Editing a nanobody against a winged helix-turn-helix protein

The target was a winged helix-turn-helix domain-containing protein from Coriobacteriales, possibly just one domain of it.

Target sequence: MRAHLARSERSSERAVVGFSCGTSIDFGAREARVNGRPVELARKDFDIVALLAKRPGQVFDRAMVHDLAWDEPGDPSVVTEHIRRIRRAFAQAGCETDPIATQWGVGYSWRA

Starting nanobody, numbered sequentially rather than by an antibody scheme: EVQLVESGGGLVQAGGSLRLSCVASGIILGGYPTAWYRQPPGNERDWVATIYKGRLIYADSVKGRFTVSRDNAKNTLYLQMNSLEPEDTATYYCWDFKYDIWGQGTLVTVSS

The predicted pose of the binder on its target:
């Protein structure tokens, strides 16, 4: 059966994962890079990147993003501004494509 | 040990229905996202649906035909699949966000 596949998908063993535009995310070191160049992300912005990039293509609505990336109650509308900052940071690091897809009326997903 | 076990797959005619189950052990479902994915033959694993704190999110391709639910007493996630199409043929997996683990999968074959 596929037991080895299940174990190979544990996130801790995949600390560095690559994506389009030469993007890599080191979950353990909490670093993102585009072709080796660091992406300048604030703490919360990285938390959101890590959340979305864990399962590319999976949609997380704003409330889910807030619940999973924040430890305290708050207004999920703040997520929109953090997404904007993340997009800008990746563009400034040289990523030619938007790493985050907006699913209109639903939420956000990481673009593999 | 944390384990997810899917069941309920089989051969069904187009237009038919199946209900898949995912029984969890070693964890209590509900505090974090739990999702269904599917892997069509020869293709990558695609996100199907997520349940998180009563919120249900579906991929566009299954919206209106598939329903996800959870039975807390049985610690079981369900996927009710109606109006099945040959394109729904895949191995279906459940996935747990907290432990980032997969079940072994259950095969669904939809014949035309």
């Amino acid at each position: 059966m596929r037991a080895h596949l299940a174990r190979s998908e544990r996130s801790s063993e995949r600390a560095v994962v690559g994506f389009s535009c030469g993007t890599s995310i080191d979950f353990g070191a909490r670093e993102a890079r585009v072709n080796g160049r660091p992406v300048e992300l604030a703490r919360k912005d990285f938390d959101i990147v890590a959340l979305l990039a864990k399962r590319p293509g999976q949609v997380f609505d704003r409330a889910m993003v807030h619940d999973l990336a924040w430890d305290e109650p708050g207004d999920p509308s703040v997520v929109t501004e953090h997404i904007r900052r993340i997009r800008r940071a990746f563009a400034q690091a040289g990523c030619e494509t938007d790493p985050i897809a907006t699913q209109w009326g639903v939420g956000y997903s990481w673009r593999a | 040990e944390v384990q997810l076990v899917e069941s309920g797959g089989g051969l069904v005619q187009a237009g038919g229905s199946l209900r898949l189950s995912c029984v969890a052990s070693g964890i209590i479902l509900g505090g974090y996202p739990t999702a269904w994915y599917r892997q069509p033959p020869g293709n990558e694993r695609d996100w199907v649906a997520t349940i998180y704190k009563g919120r249900l999110i579906y991929a566009d391709s299954v919206k209106g035909r598939f329903t996800v639910s959870r039975d807390n007493a049985k610690n079981t996630l369900y996927l009710q699949m109606n109006s099945l199409e040959p394109e729904d043929t895949a191995t279906y997996y459940c996935w747990d966000f907290k432990y980032d683990i997969w079940g072994q999968g259950t095969l669904v074959t939809v014949s035309s």

All structures and binding outcomes here were computed predictions, and none was tested by experiment.

1. The edit I101E replaced the binder's Ile101, a CDR3 residue with no steady target contact. With this edit, binding was predicted to be better. Glu101 formed a salt bridge with Arg10 in a target loop, while the binder's Phe97 and Asp100 lost touch with the target's Lys54. The new charge pair probably outweighed those losses, and this mutant became the working design.

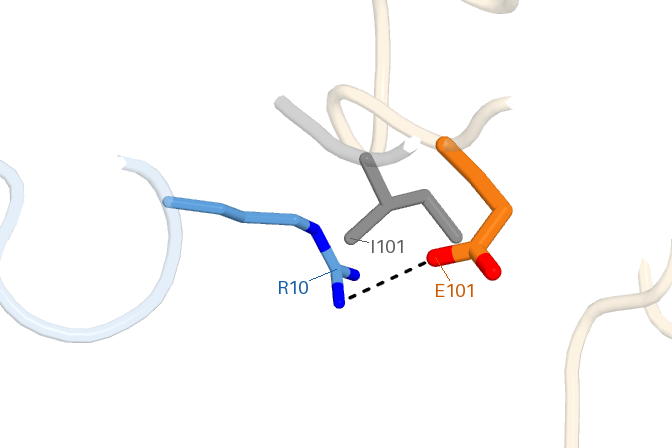
I101E beside the target's Arg10, with the old side chain gray, the new one orange and target residues blue. These views use one predicted model apiece and draw its polar contacts as dashes; the text goes by what most predictions agree on, which may be fewer bonds.

2. F97I changed the binder's Phe97 in CDR3, which lay against the target's helical Leu51 and Leu68. Predicted affinity fell sharply, and the edit was dropped. Ile97 touched the target's Phe60 in place of the leucines, and the binder's Pro33 lost the target's Met64. A shorter, branched side chain apparently could not span the greasy surface that the ring had covered.

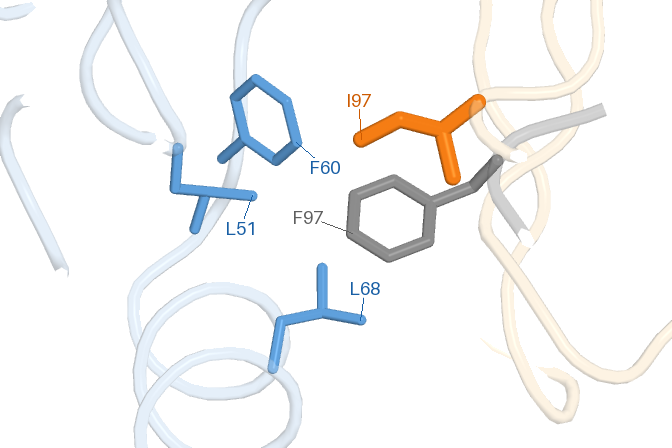
F97I with the target's Leu51, Phe60 and Leu68.

3. K53Q+Y58P+E101Y altered the binder's Lys53 and Glu101, salt-bridged to the target's Asp67 and Arg10 respectively, and its Tyr58, which grazed the target's Gln103. Modelled binding was equivalent to that of the working design, which was retained. Gln53 hydrogen-bonded to Asp67, Pro58 made no steady contact, and Tyr101 rested against the target's Ser8 and Arg10. Neutral contacts may have stood in for the salt bridges, though gains and losses could also have cancelled.

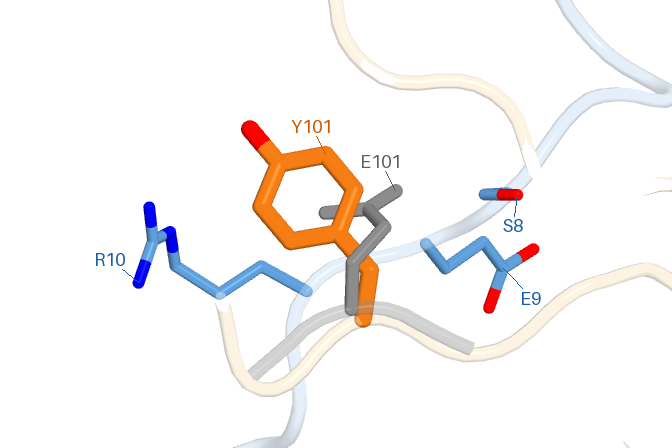
E101Y with the target's Ser8, Glu9 and Arg10, the old binder laid onto the new pose.

4. F97Y added a hydroxyl to the binder's Phe97, the ring against the target's Leu51 and Leu68. The binding prediction was essentially unchanged, and the edit was not kept. Tyr97 contacted the same leucines. Set beside the isoleucine mutant, this suggested that the aromatic ring mattered and the hydroxyl was merely tolerated.

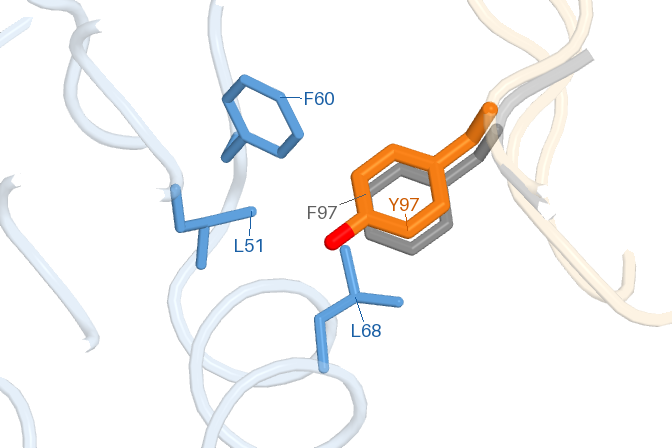
F97Y with the target's Leu51, Phe60 and Leu68.

5. In Y52R+W95E+D100I, the binder's Tyr52 had touched the target's Met64 and hydrogen-bonded to its Asp67. The binder's Trp95 had leaned on the target's Arg55, with which Asp100 formed a salt bridge. The predicted hold on the target loosened greatly, so the mutant was discarded. Arg52 paired with Asp67 and Glu95 with the target's Arg55, which Ile100 only brushed. The pose shifted, and the binder's Phe97 lost the target's Leu51. New salt bridges apparently did not repay the lost packing, although no single edit could be blamed.

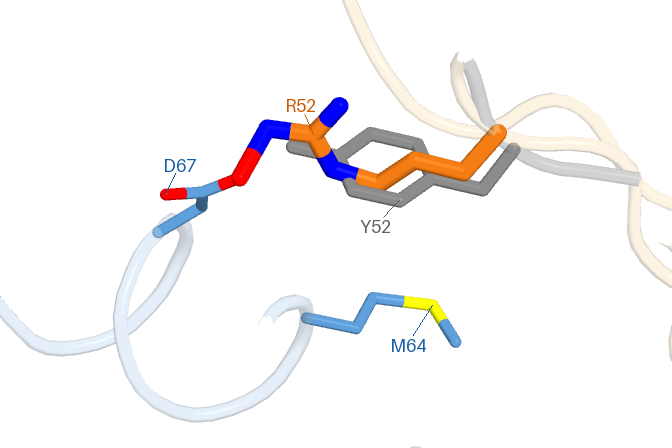
Y52R with the target's Met64 and Asp67.

6. P33T replaced the binder's Pro33 in CDR1, which sat against the target's helical Met64 and Leu68. With this edit, binding was expected to be far poorer, and proline stayed. The complex could not be modelled with confidence, so the new contacts were unknown. A small polar side chain may have been a poor match for this nonpolar patch.

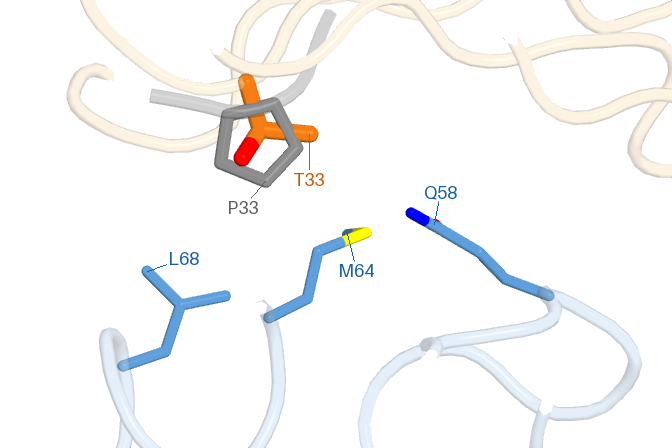
P33T with the target's Gln58, Met64 and Leu68.

7. R55H changed the binder's own Arg55, in CDR2, which lay along the target's Asp61 and formed a salt bridge with it. Computed affinity decreased steeply, and the edit was rejected. His55 still touched Asp61, but a hydrogen bond replaced the salt bridge. Histidine is shorter and mostly uncharged, so this aspartate probably needed a partner with a full positive charge.

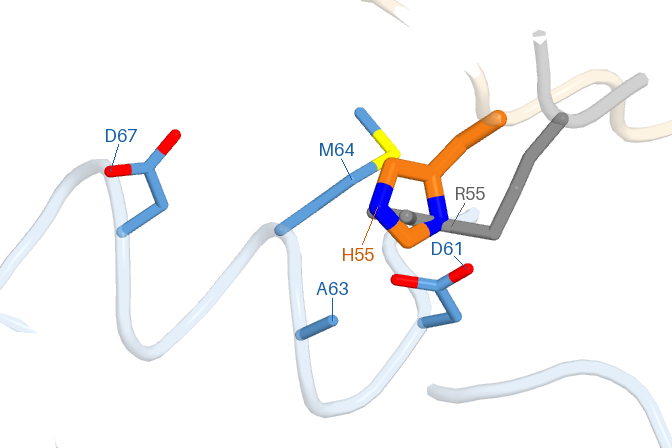
The binder's R55H with the target's Asp61, Ala63, Met64 and Asp67.

8. T50K replaced the binder's Thr50 in CDR2, which hydrogen-bonded to Gln58 in a target loop. Against the working design, predicted binding was much worse, and threonine remained. No reliable binding arrangement emerged. A long, charged lysine plausibly did not fit where a small hydroxyl-bearing residue had sat.

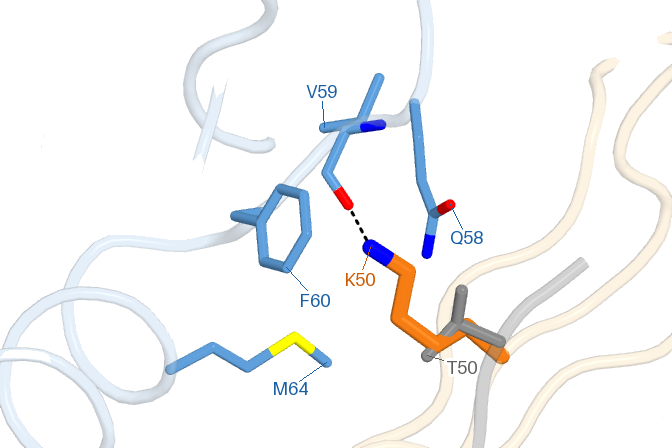
T50K with the target's Gln58, Val59, Phe60 and Met64.

9. P33W put a large ring in place of the binder's Pro33, the neighbor of the target's Met64 and Leu68. Binding was predicted to be about level with the working design, which stood. Trp33 kept those partners and also reached the target's Arg55 and Phe60, but the pose moved and the binder's Phe97 lost the target's Leu51 and Leu68. Tryptophan seemed to suit the nonpolar patch, while costing as much packing as it added.

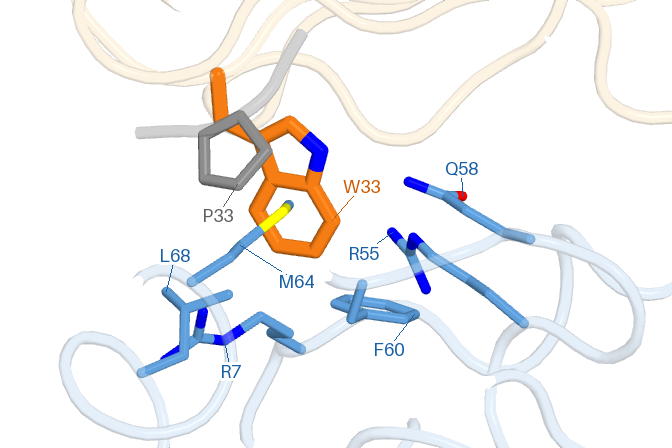
P33W with the target's Arg7, Arg55, Gln58, Phe60, Met64 and Leu68.

10. I57F enlarged the binder's Ile57 in CDR2, which touched the target's Val59 and Asp61. The modelled hold on the target was about the same, and the edit was not adopted. In a shifted pose, Phe57 kept Asp61 and gave up Val59 for the target's Met64 and Val106. This looked like an even trade of nonpolar contacts.

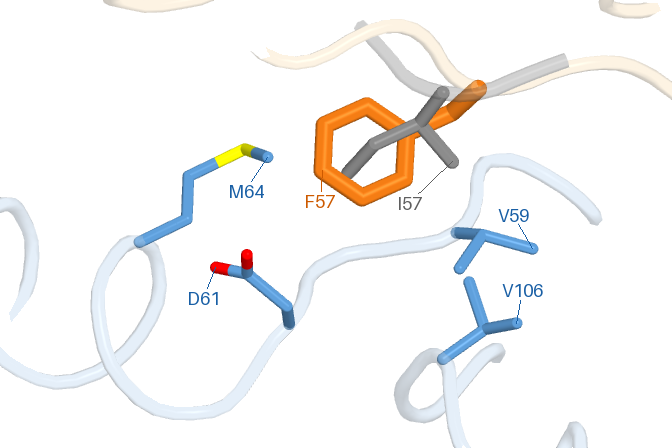
I57F with the target's Val59, Asp61, Met64 and Val106.

11. A35L+I57N+W95S changed the binder's Ala35, which skimmed the target's Gln58, its Ile57, against the target's Val59 and Asp61, and its Trp95, against the target's Arg55. With these edits, binding was expected to be much poorer, and none was kept. Leu35 pressed on Gln58, Asn57 made only glancing contacts, and Ser95 hydrogen-bonded to the target's Arg55. The binder's Thr50 lost its hydrogen bond to Gln58. Crowding there or the loss of nonpolar surface could have been responsible.

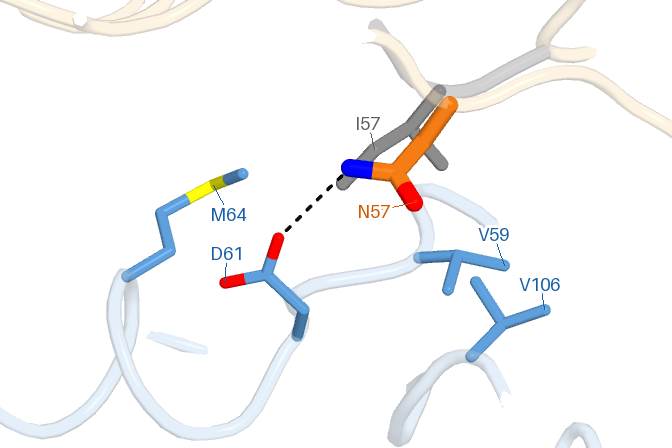
I57N with the target's Val59, Asp61, Met64 and Val106.

12. L56T replaced the binder's Leu56, a CDR2 residue without a steady target contact. Predicted affinity increased, and this mutant became the working design. Thr56 made no steady contact either. However, the binder's Thr50 now met the target's Met64, and its Ile57 exchanged the target's Asp61 for Val106 on a strand. The benefit was probably indirect, through a reseating of CDR2.

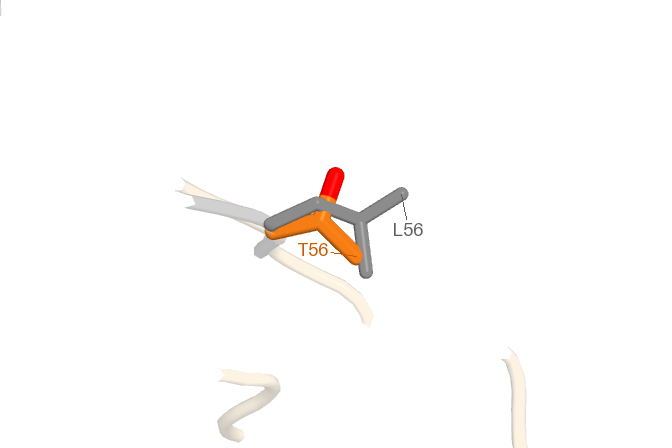
L56T, with no target residue close enough to draw.

13. I28T changed the binder's Ile28 in CDR1, which had no lasting contact with the target. Modelled binding matched that of the working design, so isoleucine stayed. Thr28 was also out of contact, suggesting that this position contributed little to the interface.

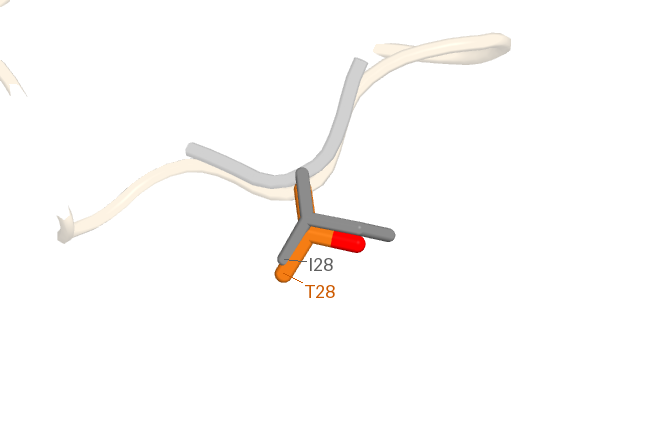
I28T, with no target residue near enough to show.

14. T34N replaced the binder's Thr34, another CDR1 residue with no steady target contact. Binding was predicted to be greatly weakened relative to the working design, which was retained. Asn34 had no steady partner on the target either, and the contacts did not explain the drop.

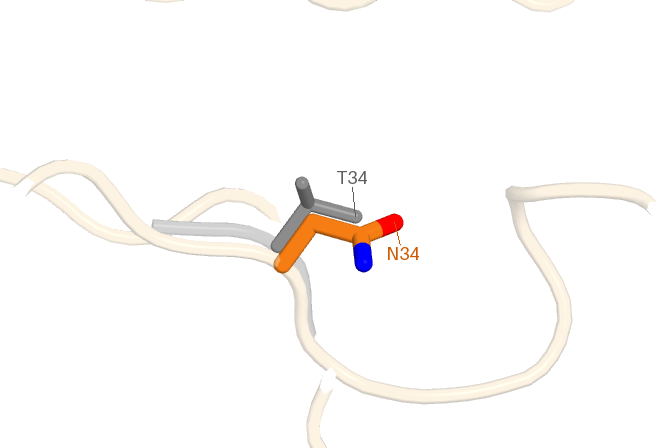
T34N, with no target residue close enough to draw.

15. P33A+I57L+D100E altered the binder's Pro33, against the target's Met64 and Leu68, its Ile57, against the target's Val59 and Val106, and its Asp100, salt-bridged to the target's Arg55. The predicted hold loosened markedly, and the mutant was set aside. Ala33 kept only Met64, Leu57 grazed its neighbors, and Glu100 lost the salt bridge, just brushing the target's Lys54. The pose shifted, and the binder's Phe97 left the target's Leu51. These conservative edits probably spoiled the fit, but their shares could not be separated.

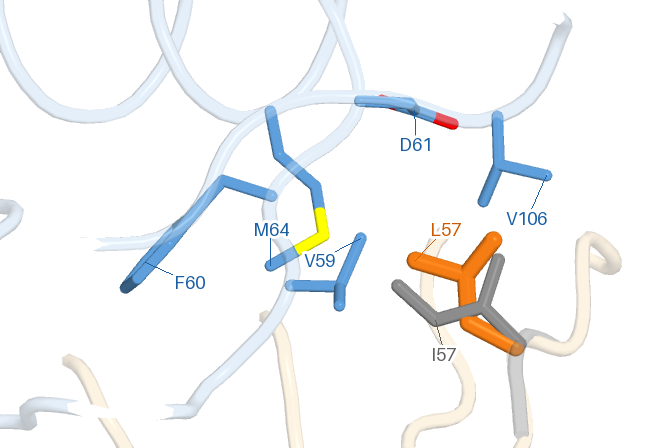
I57L with the target's Val59, Phe60, Asp61, Met64 and Val106.

16. T34N+Y99P+E101I changed the binder's Thr34, Tyr99 and Glu101, none of which held a steady target contact in the current working design. With these edits, binding was predicted to be better, and all were carried forward. Ile101 lay against the target's Arg10, while Asn34 and Pro99 made no steady contact. The pose shifted, the binder's Ile57 regained the target's Asp61, and its Trp95 left the target's Arg55. Proline may have reshaped CDR3, but no edit could be credited separately. T34N had fared badly alone, so its effect apparently depended on context.

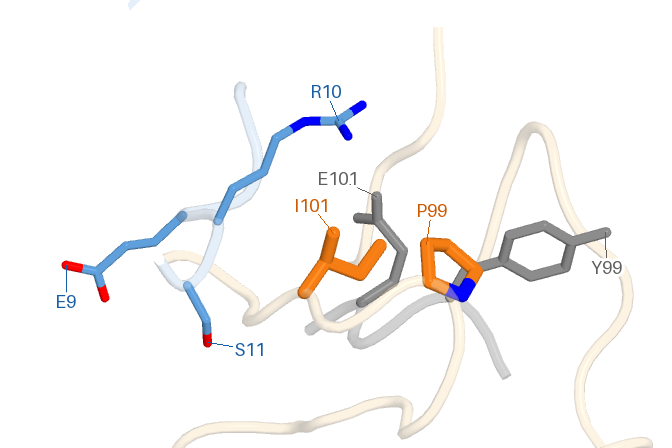
E101I and Y99P with the target's Glu9, Arg10 and Ser11.

Mutant 16 was the best design overall, with a confidently modelled interface and far better predicted binding than the start. It carried T34N+L56T+Y99P, with position 101 back at its original isoleucine.

Final sequence: EVQLVESGGGLVQAGGSLRLSCVASGIILGGYPNAWYRQPPGNERDWVATIYKGRTIYADSVKGRFTVSRDNAKNTLYLQMNSLEPEDTATYYCWDFKPDIWGQGTLVTVSS

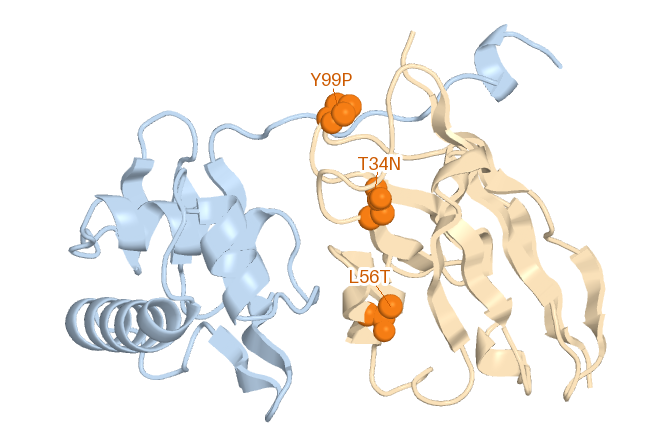
The whole final complex, with the target pale blue, the binder pale orange and side chains that differ from the start as orange spheres.

The predictions favored a binder that covered the target's nonpolar Leu51, Met64 and Leu68, using an aromatic ring at position 97 and proline at 33, where tryptophan was also tolerated. They favored small, polar Thr50 at the target's Gln58, positively charged binder Arg55 at its Asp61, and isoleucine or phenylalanine at 57. The binder's Tyr52 and Lys53 met the target's Asp67, Trp95 lay against its Gln58, and Asp100 paired with its Arg55, though none of these was tested alone. The final model also ran the binder's residues 100 to 102 along the target's Glu9 to Ser11 loop, with backbone hydrogen bonds and no apparent need for a charge at 101.

The predictions argued against removing the ring at 97, placing threonine at 33 or lysine at 50, weakening the charge at 55, or trading several packing residues for polar ones at once. Positions without direct contacts also deserved attention, since threonine at 56 was favored and asparagine at 34 was disfavored on its own.